Scientist: The binder, an antibody Fv, covers a patch of helices and a short loop on a HigA family addiction module antidote protein from Pseudomonadota.

The target sequence is: MNKLSPVPPSEHLKEFLEEMGVTAYRLAKETGMPQTRIGDIINKGRSITADTAMRLGRFFGTTAQFWMNLQTSYDLKLASIKHGDDYAKITAIAA

The starting Fv is: VH: EVQLVESGGGLVQPGGSLRLSCAASGFTYRSFGMHWVRQAPGKGLEWVGWIELILGNIDYADSVKGRFTISADTSKNTAYLQMNSLRAEDTAVYYCARGPFPPAYWGQGTLVTVSS VL: DIQMTQSPSSLSASVGDRVTITCRASQDIDYNLAWYQQKPGKAPKLLIYSADRLQSGVPSRFSGSGSGTDFTLTISSLQPEDFATYYCQQIGSTPFTFGQGTKVEIK

Co-folded model of the target and the binder:
Amino acid sequence: MNKLSPVPPSEHLKEFLEEMGVTAYRLAKETGMPQTRIGDIINKGRSITADTAMRLGRFFGTTAQFWMNLQTSYDLKLASIKHGDDYAKITAIAA
Amino acid sequence: EVQLVESGGGLVQPGGSLRLSCAASGFTYRSFGMHWVRQAPGKGLEWVGWIELILGNIDYADSVKGRFTISADTSKNTAYLQMNSLRAEDTAVYYCARGPFPPAYWGQGTLVTVSS
Amino acid sequence: DIQMTQSPSSLSASVGDRVTITCRASQDIDYNLAWYQQKPGKAPKLLIYSADRLQSGVPSRFSGSGSGTDFTLTISSLQPEDFATYYCQQIGSTPFTFGQGTKVEIK
């Protein structure tokens, strides 16, 4: 297995839930998201979309941008791990 | 239970330096960062800066940028405020407070007096 | 920087009064506003986050409303323990600036 795995947004979401004493059930209820969406994010690597980020921001008191930045940072790191050698072959355009 | 304890306050001359500490307990460090907020005697609250470790953000109020440095030691669950080139107007109670959220958990504050 | 302007700077009220405090942001901050209560010699206490969400353990007589640039904190029936200074803070972008405060005094 690749031991250089980036930290997915779901790990940060779990930490928020633990710190706040909030169940996944309560999160679904309070945000109006289906429990299956929350379960898929937490357990199956489902991406945080803009709609999810807006709902999490309202519920936790963060910005929506915070959640989008977590997802973006994860996606870029994962791409670099999986395809970094391919990206390194790309030559920058001359001025 | 989250608990924050500031220390390191005291009397210092103008132009001097002082390092404040904020020891934290009762939480998982990685999810939340630390704010520093100050309050001059008889005045309102002023946000000083924060450190957010997940995305690597550190930012300061303009009034302290270039003079103050925020850092953290995750192995000690402690955040620091290094204050250099102190001025009389930096006299205040300094609070640490937890989170990228609006701060819900606050320390007791530590007094910094900048006077000759 | 986003400037936060509270109104009024102070007010006098009696127990049982409805109290309204406003906060205006110089730029659109969506719902990214918090309200705090502070008593002399104590750290601030978070009352409201995300403009209208009540923090755990805060009495239901406190409520928040607004979005964008105009926000309101309401105390529906003022109690003796509510005489304090109240601050708003924006958390939409750094620096996370506070309003200048509103002192609520007993009449």
């Amino acid at each position: 297995m690749n031991k250089l795995s980036p930290v997915p947004p779901s790990e940060h979401l779990k930490e928020f839930l633990e710190e706040m004493g909030v169940t996944a059930y309560r999160l679904a209820k309070e945000t109006g998201m289906p429990q299956t969406r929350i379960g898929d994010i937490i357990n199956k690597g489902r991406s945080i979309t803009a709609d999810t980020a807006m709902r999490l921001g309202r519920f936790f008191g963060t910005t929506a941008q915070f959640w989008m930045n977590l997802q973006t940072s994860y996606d870029l790191k994962l791409a670099s791990i999986k395809h970094g050698d391919d990206y390194a072959k790309i030559t920058a355009i001359a001025a | 239970e989250v608990q924050l304890v500031e220390s390191g306050g005291g009397l210092v001359q103008p132009g001097g330096s002082l390092r404040l500490s904020c020891a934290a307990s009762g939480f998982t460090y990685r999810s939340f960062g630390m704010h520093w907020v100050r309050q001059a005697p008889g005045k309102g609250l002023e946000w000083v800066g924060w450190i957010e470790l997940i995305l690597g953000n550190i930012d300061y109020a303009d009034s302290v940028k270039g003079r103050f440095t925020i850092s953290a030691d995750t192995s000690k669950n402690t955040a620091y405020l290094q204050m250099n080139s102190l001025r009389a107007e930096d006299t205040a109670v300094y609070y640490c407070a937890r989170g990228p959220f609006p701060p819900a958990y606050w320390g007791q504050g530590t007094l910094v007096t900048v006077s000759s | 920087d986003i400037q936060m302007t509270q109104s009024p700077s102070s007010l006098s009220a009696s127990v049982g009064d409805r109290v309204t405090i406003t906060c205006r942001a110089s730029q659109d901050i969506d719902y990214n506003l918090a309200w705090y209560q502070q008593k002399p010699g104590k750290a601030p206490k978070l009352l409201i986050y995300s403009a209208d969400r009540l923090q755990s353990g805060v009495p239901s007589r406190f409520s928040g409303s607004g979005s964008g640039t105009d926000f309101t904190l309401t105390i529906s029936s003022l109690q003796p323990e509510d005489f304090a200074t109240y601050y708003c803070q924006q958390i939409g972008s750094t620096p996370f600036t506070f309003g200048q405060g509103t002192k609520v005094e007993i009449k």

Colleague: That surface mixes hydrophobic and charged side chains. All structures and outcomes here are computational predictions, not measurements. Numbering is sequential along each chain; H: and L: mark the heavy and light chains, and unprefixed residues are the target's.

Scientist: One variant has G to R at position H:26, R to N at H:30, F to T at H:32 and S to Q at L:50. H:G26 has no steady contact, H:R30 grazes V7, H12 and E15, H:F32 lies against F16 and E19, and L:S50 hydrogen-bonds to R58. Does this improve or worsen binding?

Colleague: It is predicted to worsen it greatly. No reliable bound arrangement emerges, so no single mutation can be blamed. The starting design remains the incumbent, our best so far.

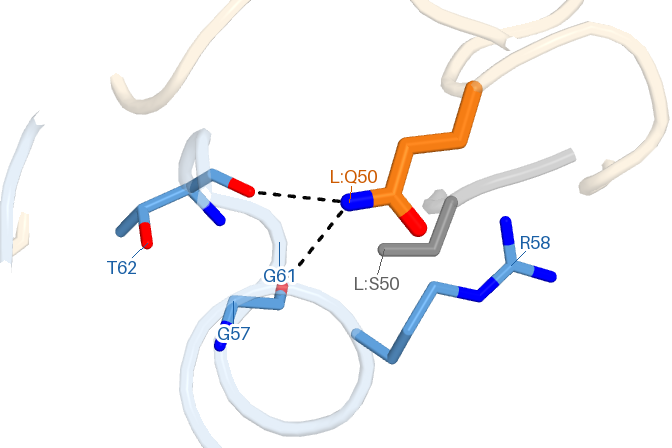
S to Q at L:50 near R58 and G61, with old side chains gray, new ones orange and target residues blue. Each close-up shows one of several predicted models, with close polar atoms joined by dashes; the text follows the consensus of the predictions, so the two can differ.

Scientist: Take I to H at position H:54, in CDR-H2, where isoleucine rests on H12, F66 and L70. Is the effect on affinity positive, negative or null?

Colleague: Negative, as modelled. Histidine retains only H12, although H:E52 picks up F66. A polar ring probably suits this greasy patch less well.

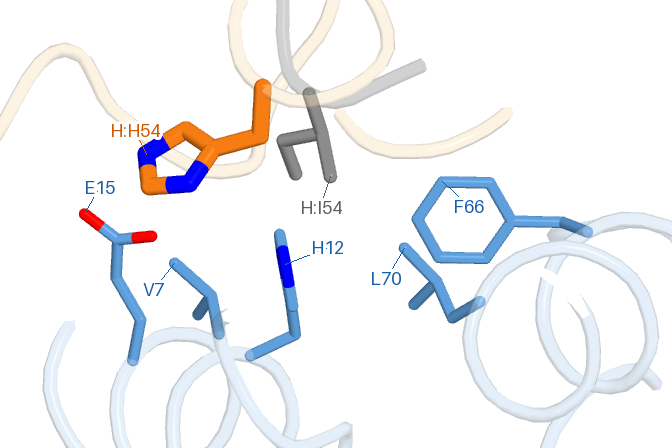
I to H at H:54, with H12, F66 and L70.

Scientist: Consider S to T at H:31 and G to F at L:92. The serine hydrogen-bonds to E15 and touches F16; the glycine skims T63. Should this keep, gain or lose binding?

Colleague: It is expected to keep it, so the incumbent stays. Threonine trades the hydrogen bond for packing, phenylalanine still only skims T63, and H:I54 leaves L70. That hydrogen bond seems dispensable.

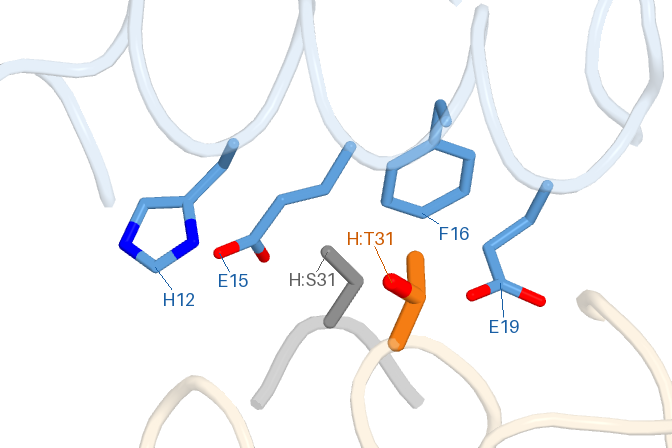
S to T at H:31, with E15 and F16.

Scientist: What would you anticipate from I to K at H:54, P to R at H:102, Y to D at L:31 and Y to R at L:49? H:I54 covers the F66 patch, H:P102 touches G61, and L:Y31 touches R58. L:Y49 bonds to the F59 backbone and lies on F60 and G61.

Colleague: A steep predicted decline, with no trustworthy placement on the target. Putting four charges where uncharged side chains pack is plausibly too costly.

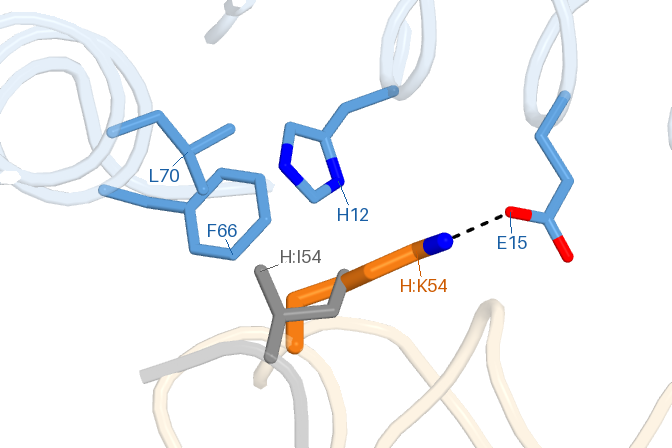
I to K at H:54, with H12, F66 and L70.

Scientist: Do S to A at H:31, F to R at H:32, R to G at H:98 and S to R at L:50 improve or worsen binding? The originals contact E15 and F16, pack on F16 and E19, salt-bridge E19, and bond to R58, respectively.

Colleague: They worsen it sharply in the prediction, leaving the complex uncertain. Removing a salt bridge and placing arginine beside R58 could both contribute.

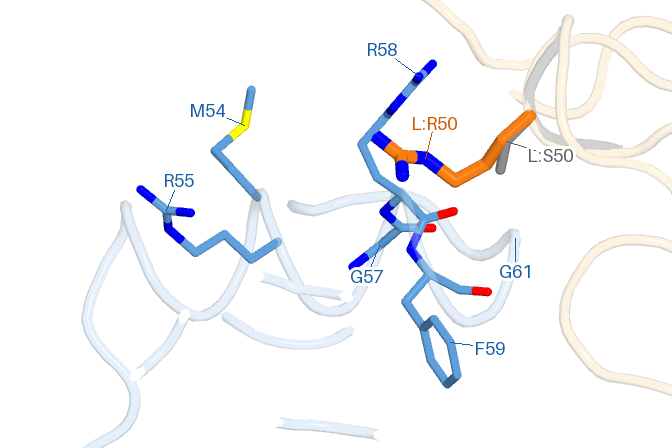
S to R at L:50 near R58, with the variant overlaid on the earlier design's pose.

Scientist: Take G to N at H:26, F to Y at H:101, Y to E at L:31 and Y to L at L:49. The glycine has no steady partner, H:F101 rests on T62, and the tyrosines cover R58 through G61. Is the effect positive, negative or null?

Colleague: Strongly negative, computationally, with no dependable binding geometry. Losing both tyrosine rings may matter, but the mutations cannot be separated.

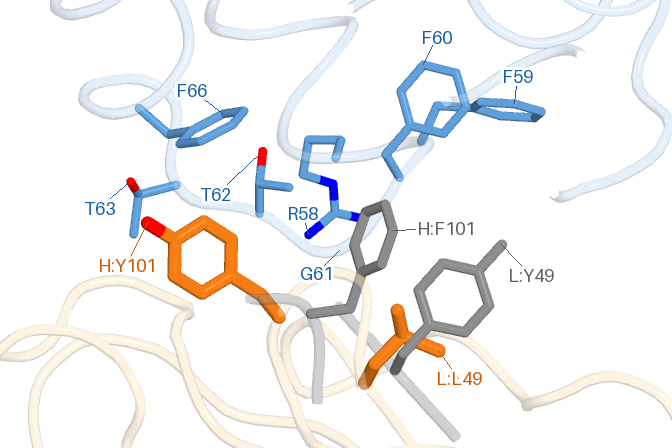
F to Y at H:101 and Y to L at L:49, with F59 through T62.

Scientist: In CDR-H1, H:F27 brushes E19 and H:F32 packs against F16 and E19. Would F to Y at H:27 with F to V at H:32 keep, gain or lose binding?

Colleague: It is predicted to lose binding. Tyrosine makes no steady contact, valine reaches only F16, and H:I54 leaves L70. Reduced coverage of E19 may contribute.

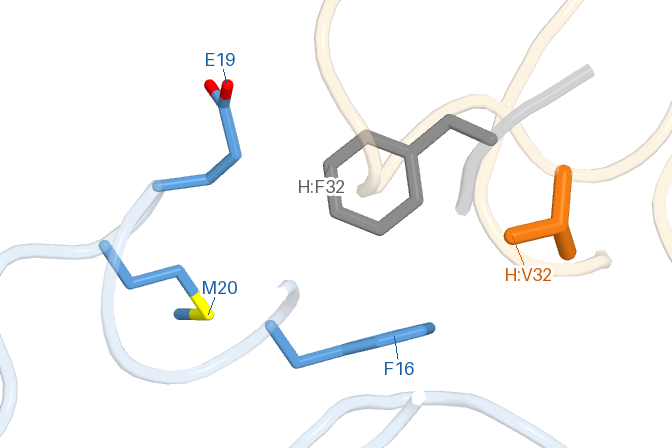
F to V at H:32, with F16 and E19.

Scientist: What do you anticipate from Y to R at position L:49 alone? This framework tyrosine bonds to the F59 backbone and packs against F60 and G61.

Colleague: A decline in predicted binding. Arginine preserves the hydrogen bond but loses the packing, suggesting that the ring's flat face matters.

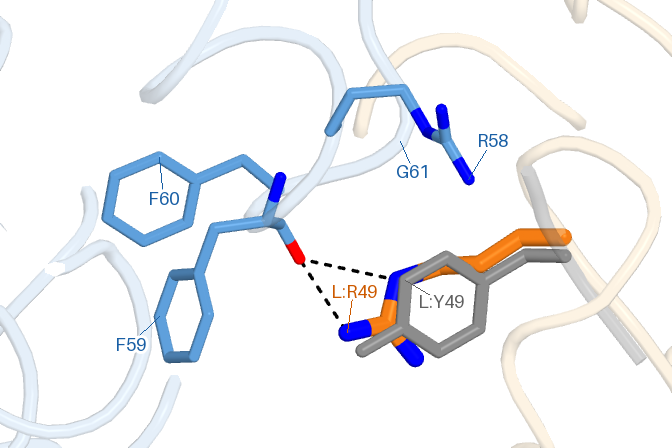
Y to R at L:49, with F59, F60 and G61.

Scientist: Do S to L at H:31 and F to D at H:101 improve or worsen binding? The serine meets E15 and F16, the phenylalanine T62.

Colleague: The pair is expected to worsen it. Leucine lies against E15 and E19, aspartate bonds to T63 instead of covering T62, and L:S50 loses a hydrogen bond to the R58 backbone. The new bond may not repay the cost of burying a charge.

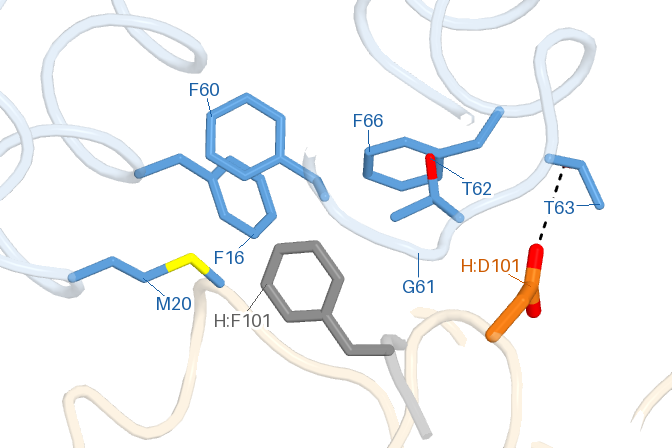
F to D at H:101, with T62 and T63.

Scientist: Consider E to W at H:52, which scarcely reaches F66, and Y to V at L:49, which spans F59 through G61. Is the effect positive, negative or null?

Colleague: Strongly negative, as modelled. Tryptophan packs against F66, but valine keeps only G61, and H:I54 swaps L70 for V7. Losing the tyrosine is a likely contributor, though tryptophan could also crowd its neighbours.

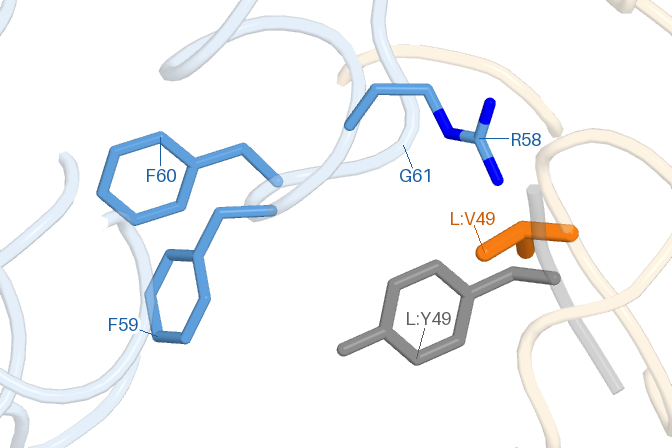
Y to V at L:49, with F59, F60 and G61.

Scientist: In CDR-H3, take P to F at H:100, F to T at H:101 and P to V at H:102, plus I to Y at L:91. The first three touch F16, T62 and G61 respectively; L:I91 grazes G61 through T63. Will this keep, gain or lose binding?

Colleague: It is predicted to gain binding and becomes the incumbent. H:F100 reaches F16, M20 and F60, while H:T101 and H:V102 each form a backbone-to-backbone hydrogen bond with G61. L:Y91 stays marginal. Proline lacks a backbone NH, so replacing it may permit this pairing while phenylalanine fills the hydrophobic patch. Credit belongs to the set.

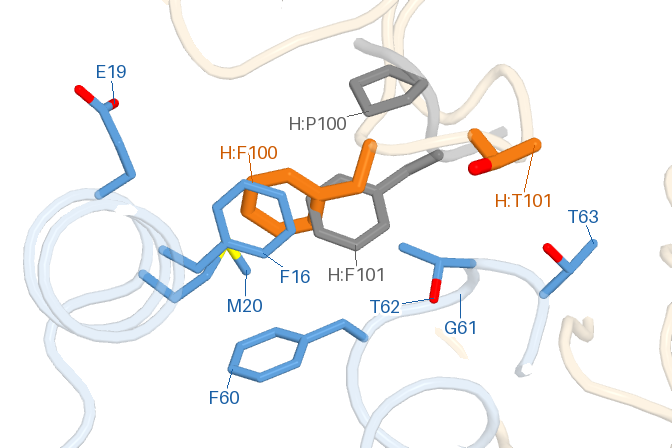
P to F at H:100 and F to T at H:101, with F16, M20, F60 and G61.

Scientist: What would you anticipate from F to L at H:100 and T to G at H:101? They currently cover F16, M20 and F60, and G61 and T62.

Colleague: Essentially no predicted change, so the incumbent stands. Leucine keeps only F16, and glycine hardly engages the loop. New contacts from H:R30 to E15 and H:S31 to E19 may compensate.

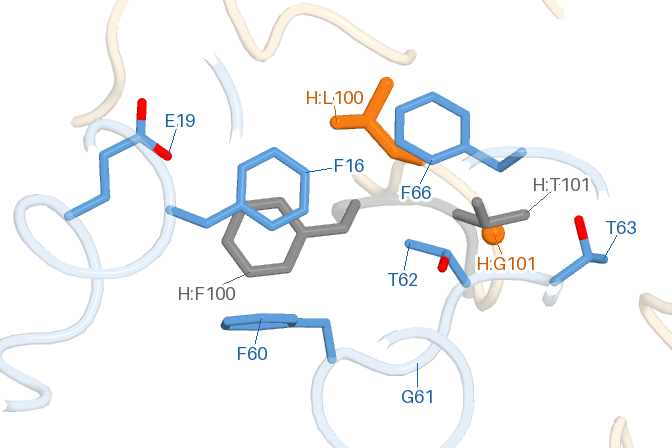
F to L at H:100 and T to G at H:101, with F16, G61 and T62.

Scientist: Do F to R at H:100 and D to Y at L:52 improve or worsen binding? The phenylalanine occupies the F16 patch; the aspartate salt-bridges R58.

Colleague: They are computed to worsen it greatly. Arginine touches F16 and T62 and bonds to the F60 backbone, but leaves M20. Tyrosine finds no steady partner, and H:T101 loses G61 and T62. Both a charge among hydrophobic residues and the missing salt bridge may hurt.

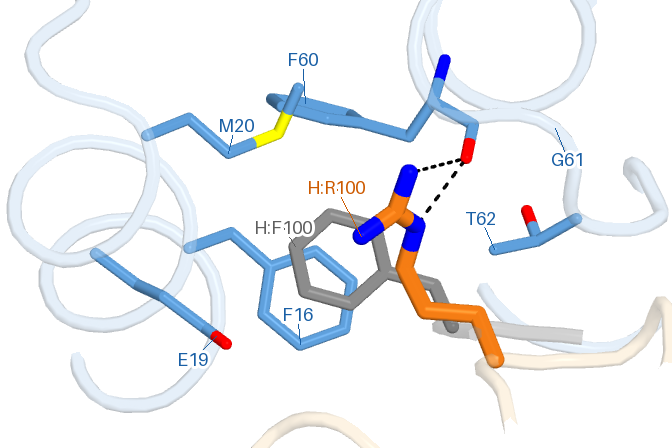
F to R at H:100, with F16, M20, F60 and T62.

Scientist: Take Y to W at L:31 and R to I at L:53. The tyrosine now packs against M54, G57 and R58, bonding to the M54 and R58 backbones. The arginine touches R58 and F59. Is the effect positive, negative or null?

Colleague: Positive in the prediction, giving a new incumbent. Tryptophan loses the hydrogen bonds but extends the packing to T63, and isoleucine rests against R58. A broader ring, relief from repulsion between two arginines, or both could explain it.

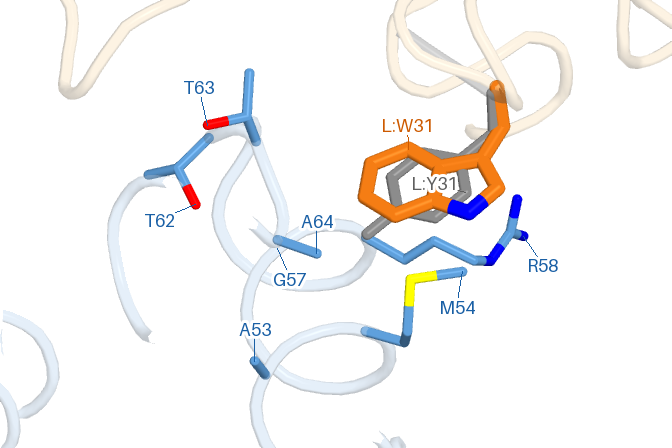
Y to W at L:31, with M54, G57, R58 and T63.

Scientist: Consider R to Q at H:30, F to R at H:32, E to N at H:52 and F to I at H:100. Here H:R30 has no steady contact, H:F32 touches F16, H:E52 grazes F66, and H:F100 covers F16, M20 and F60. Should binding be kept, gained or lost?

Colleague: A large loss is expected, although H:R32 salt-bridges E15 and E19, and H:R98 also pairs with E19. Isoleucine keeps F16 but trades M20 and F60 for T62 and F66; H:T101 loses its G61 bond. Glutamine and asparagine add nothing. Exposed salt bridges apparently cannot offset the other changes.

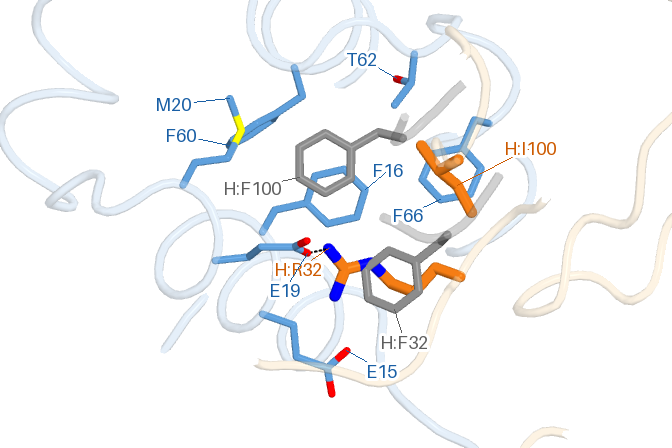
F to I at H:100 and F to R at H:32, with E15, F16, E19 and F60.

Scientist: What do you anticipate from S to L at position H:31 alone? In this incumbent, the serine has no steady contact.

Colleague: A predicted improvement, and it is carried forward. Leucine packs against E15, F16 and E19, probably covering the ring and the glutamates' nonpolar stems. Its earlier setback may reflect the accompanying aspartate or the different background.

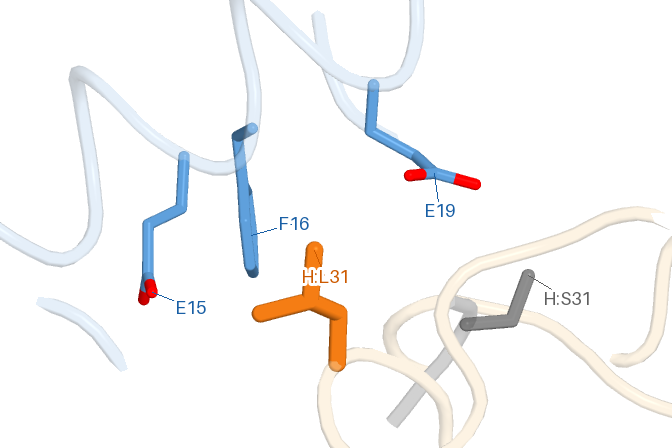
S to L at H:31 with E15, F16 and E19, the old binder overlaid on the new pose.

Scientist: Does Y to F at position H:29 improve or worsen binding? The tyrosine has no steady target contact.

Colleague: Neither; the prediction looks neutral, and the incumbent stays. Phenylalanine makes no steady contact either, so the hydroxyl seems unimportant.

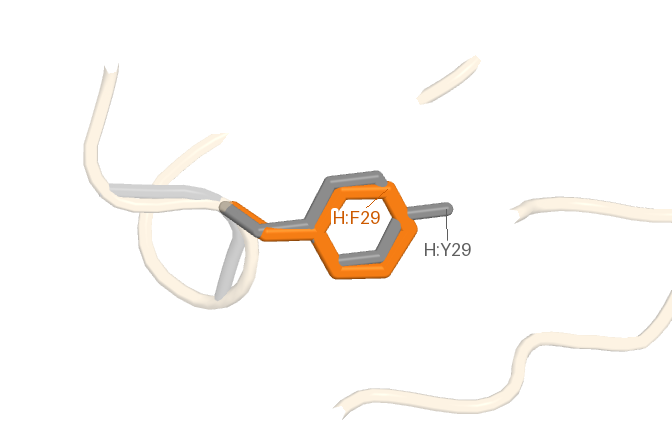
Y to F at H:29, with no target residue near enough to draw.

Scientist: Which design is best overall?

Colleague: The one combining H:L31, H:F100, H:T101, H:V102, L:W31, L:I53 and L:Y91. Its interface is confidently modelled, and its predicted binding is far better than the start's.

Its sequence is: VH: EVQLVESGGGLVQPGGSLRLSCAASGFTYRLFGMHWVRQAPGKGLEWVGWIELILGNIDYADSVKGRFTISADTSKNTAYLQMNSLRAEDTAVYYCARGFTVPAYWGQGTLVTVSS VL: DIQMTQSPSSLSASVGDRVTITCRASQDIDWNLAWYQQKPGKAPKLLIYSADILQSGVPSRFSGSGSGTDFTLTISSLQPEDFATYYCQQYGSTPFTFGQGTKVEIK

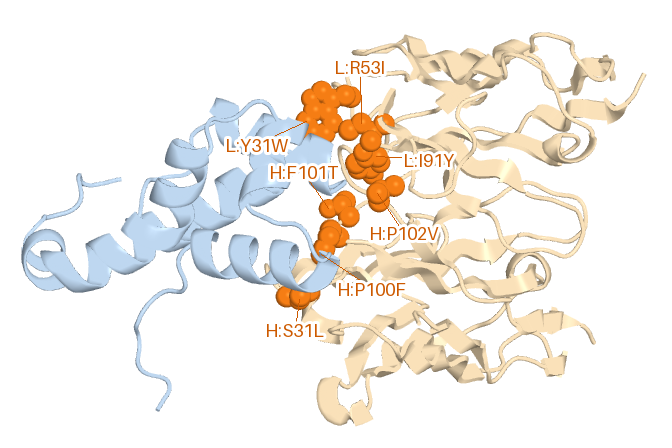
The final complex, with the target pale blue, the binder pale orange and side chains differing from the start as orange spheres.

Scientist: What does this target want from a binder?

Colleague: The predictions favor hydrophobic coverage around F16 and F66: leucine at H:31, isoleucine at H:54, and phenylalanine at H:100, where leucine is tolerated in one combination. H:L55 adds packing, while H:T28 and H:R30 bond to E19 and E15. The G61 loop suits backbone pairing from H:101 and H:102, with tyrosine at L:49 alongside. Around R58, they favor a broad ring at L:31, serine at L:50, an acid at L:52 and a nonpolar side chain at L:53, though none is tested alone.

They disfavor histidine at H:54 and arginine at L:49. On the weaker evidence of combined mutations, avoid replacing H:F32, putting charges into hydrophobic contacts, or sacrificing packing for extra salt bridges.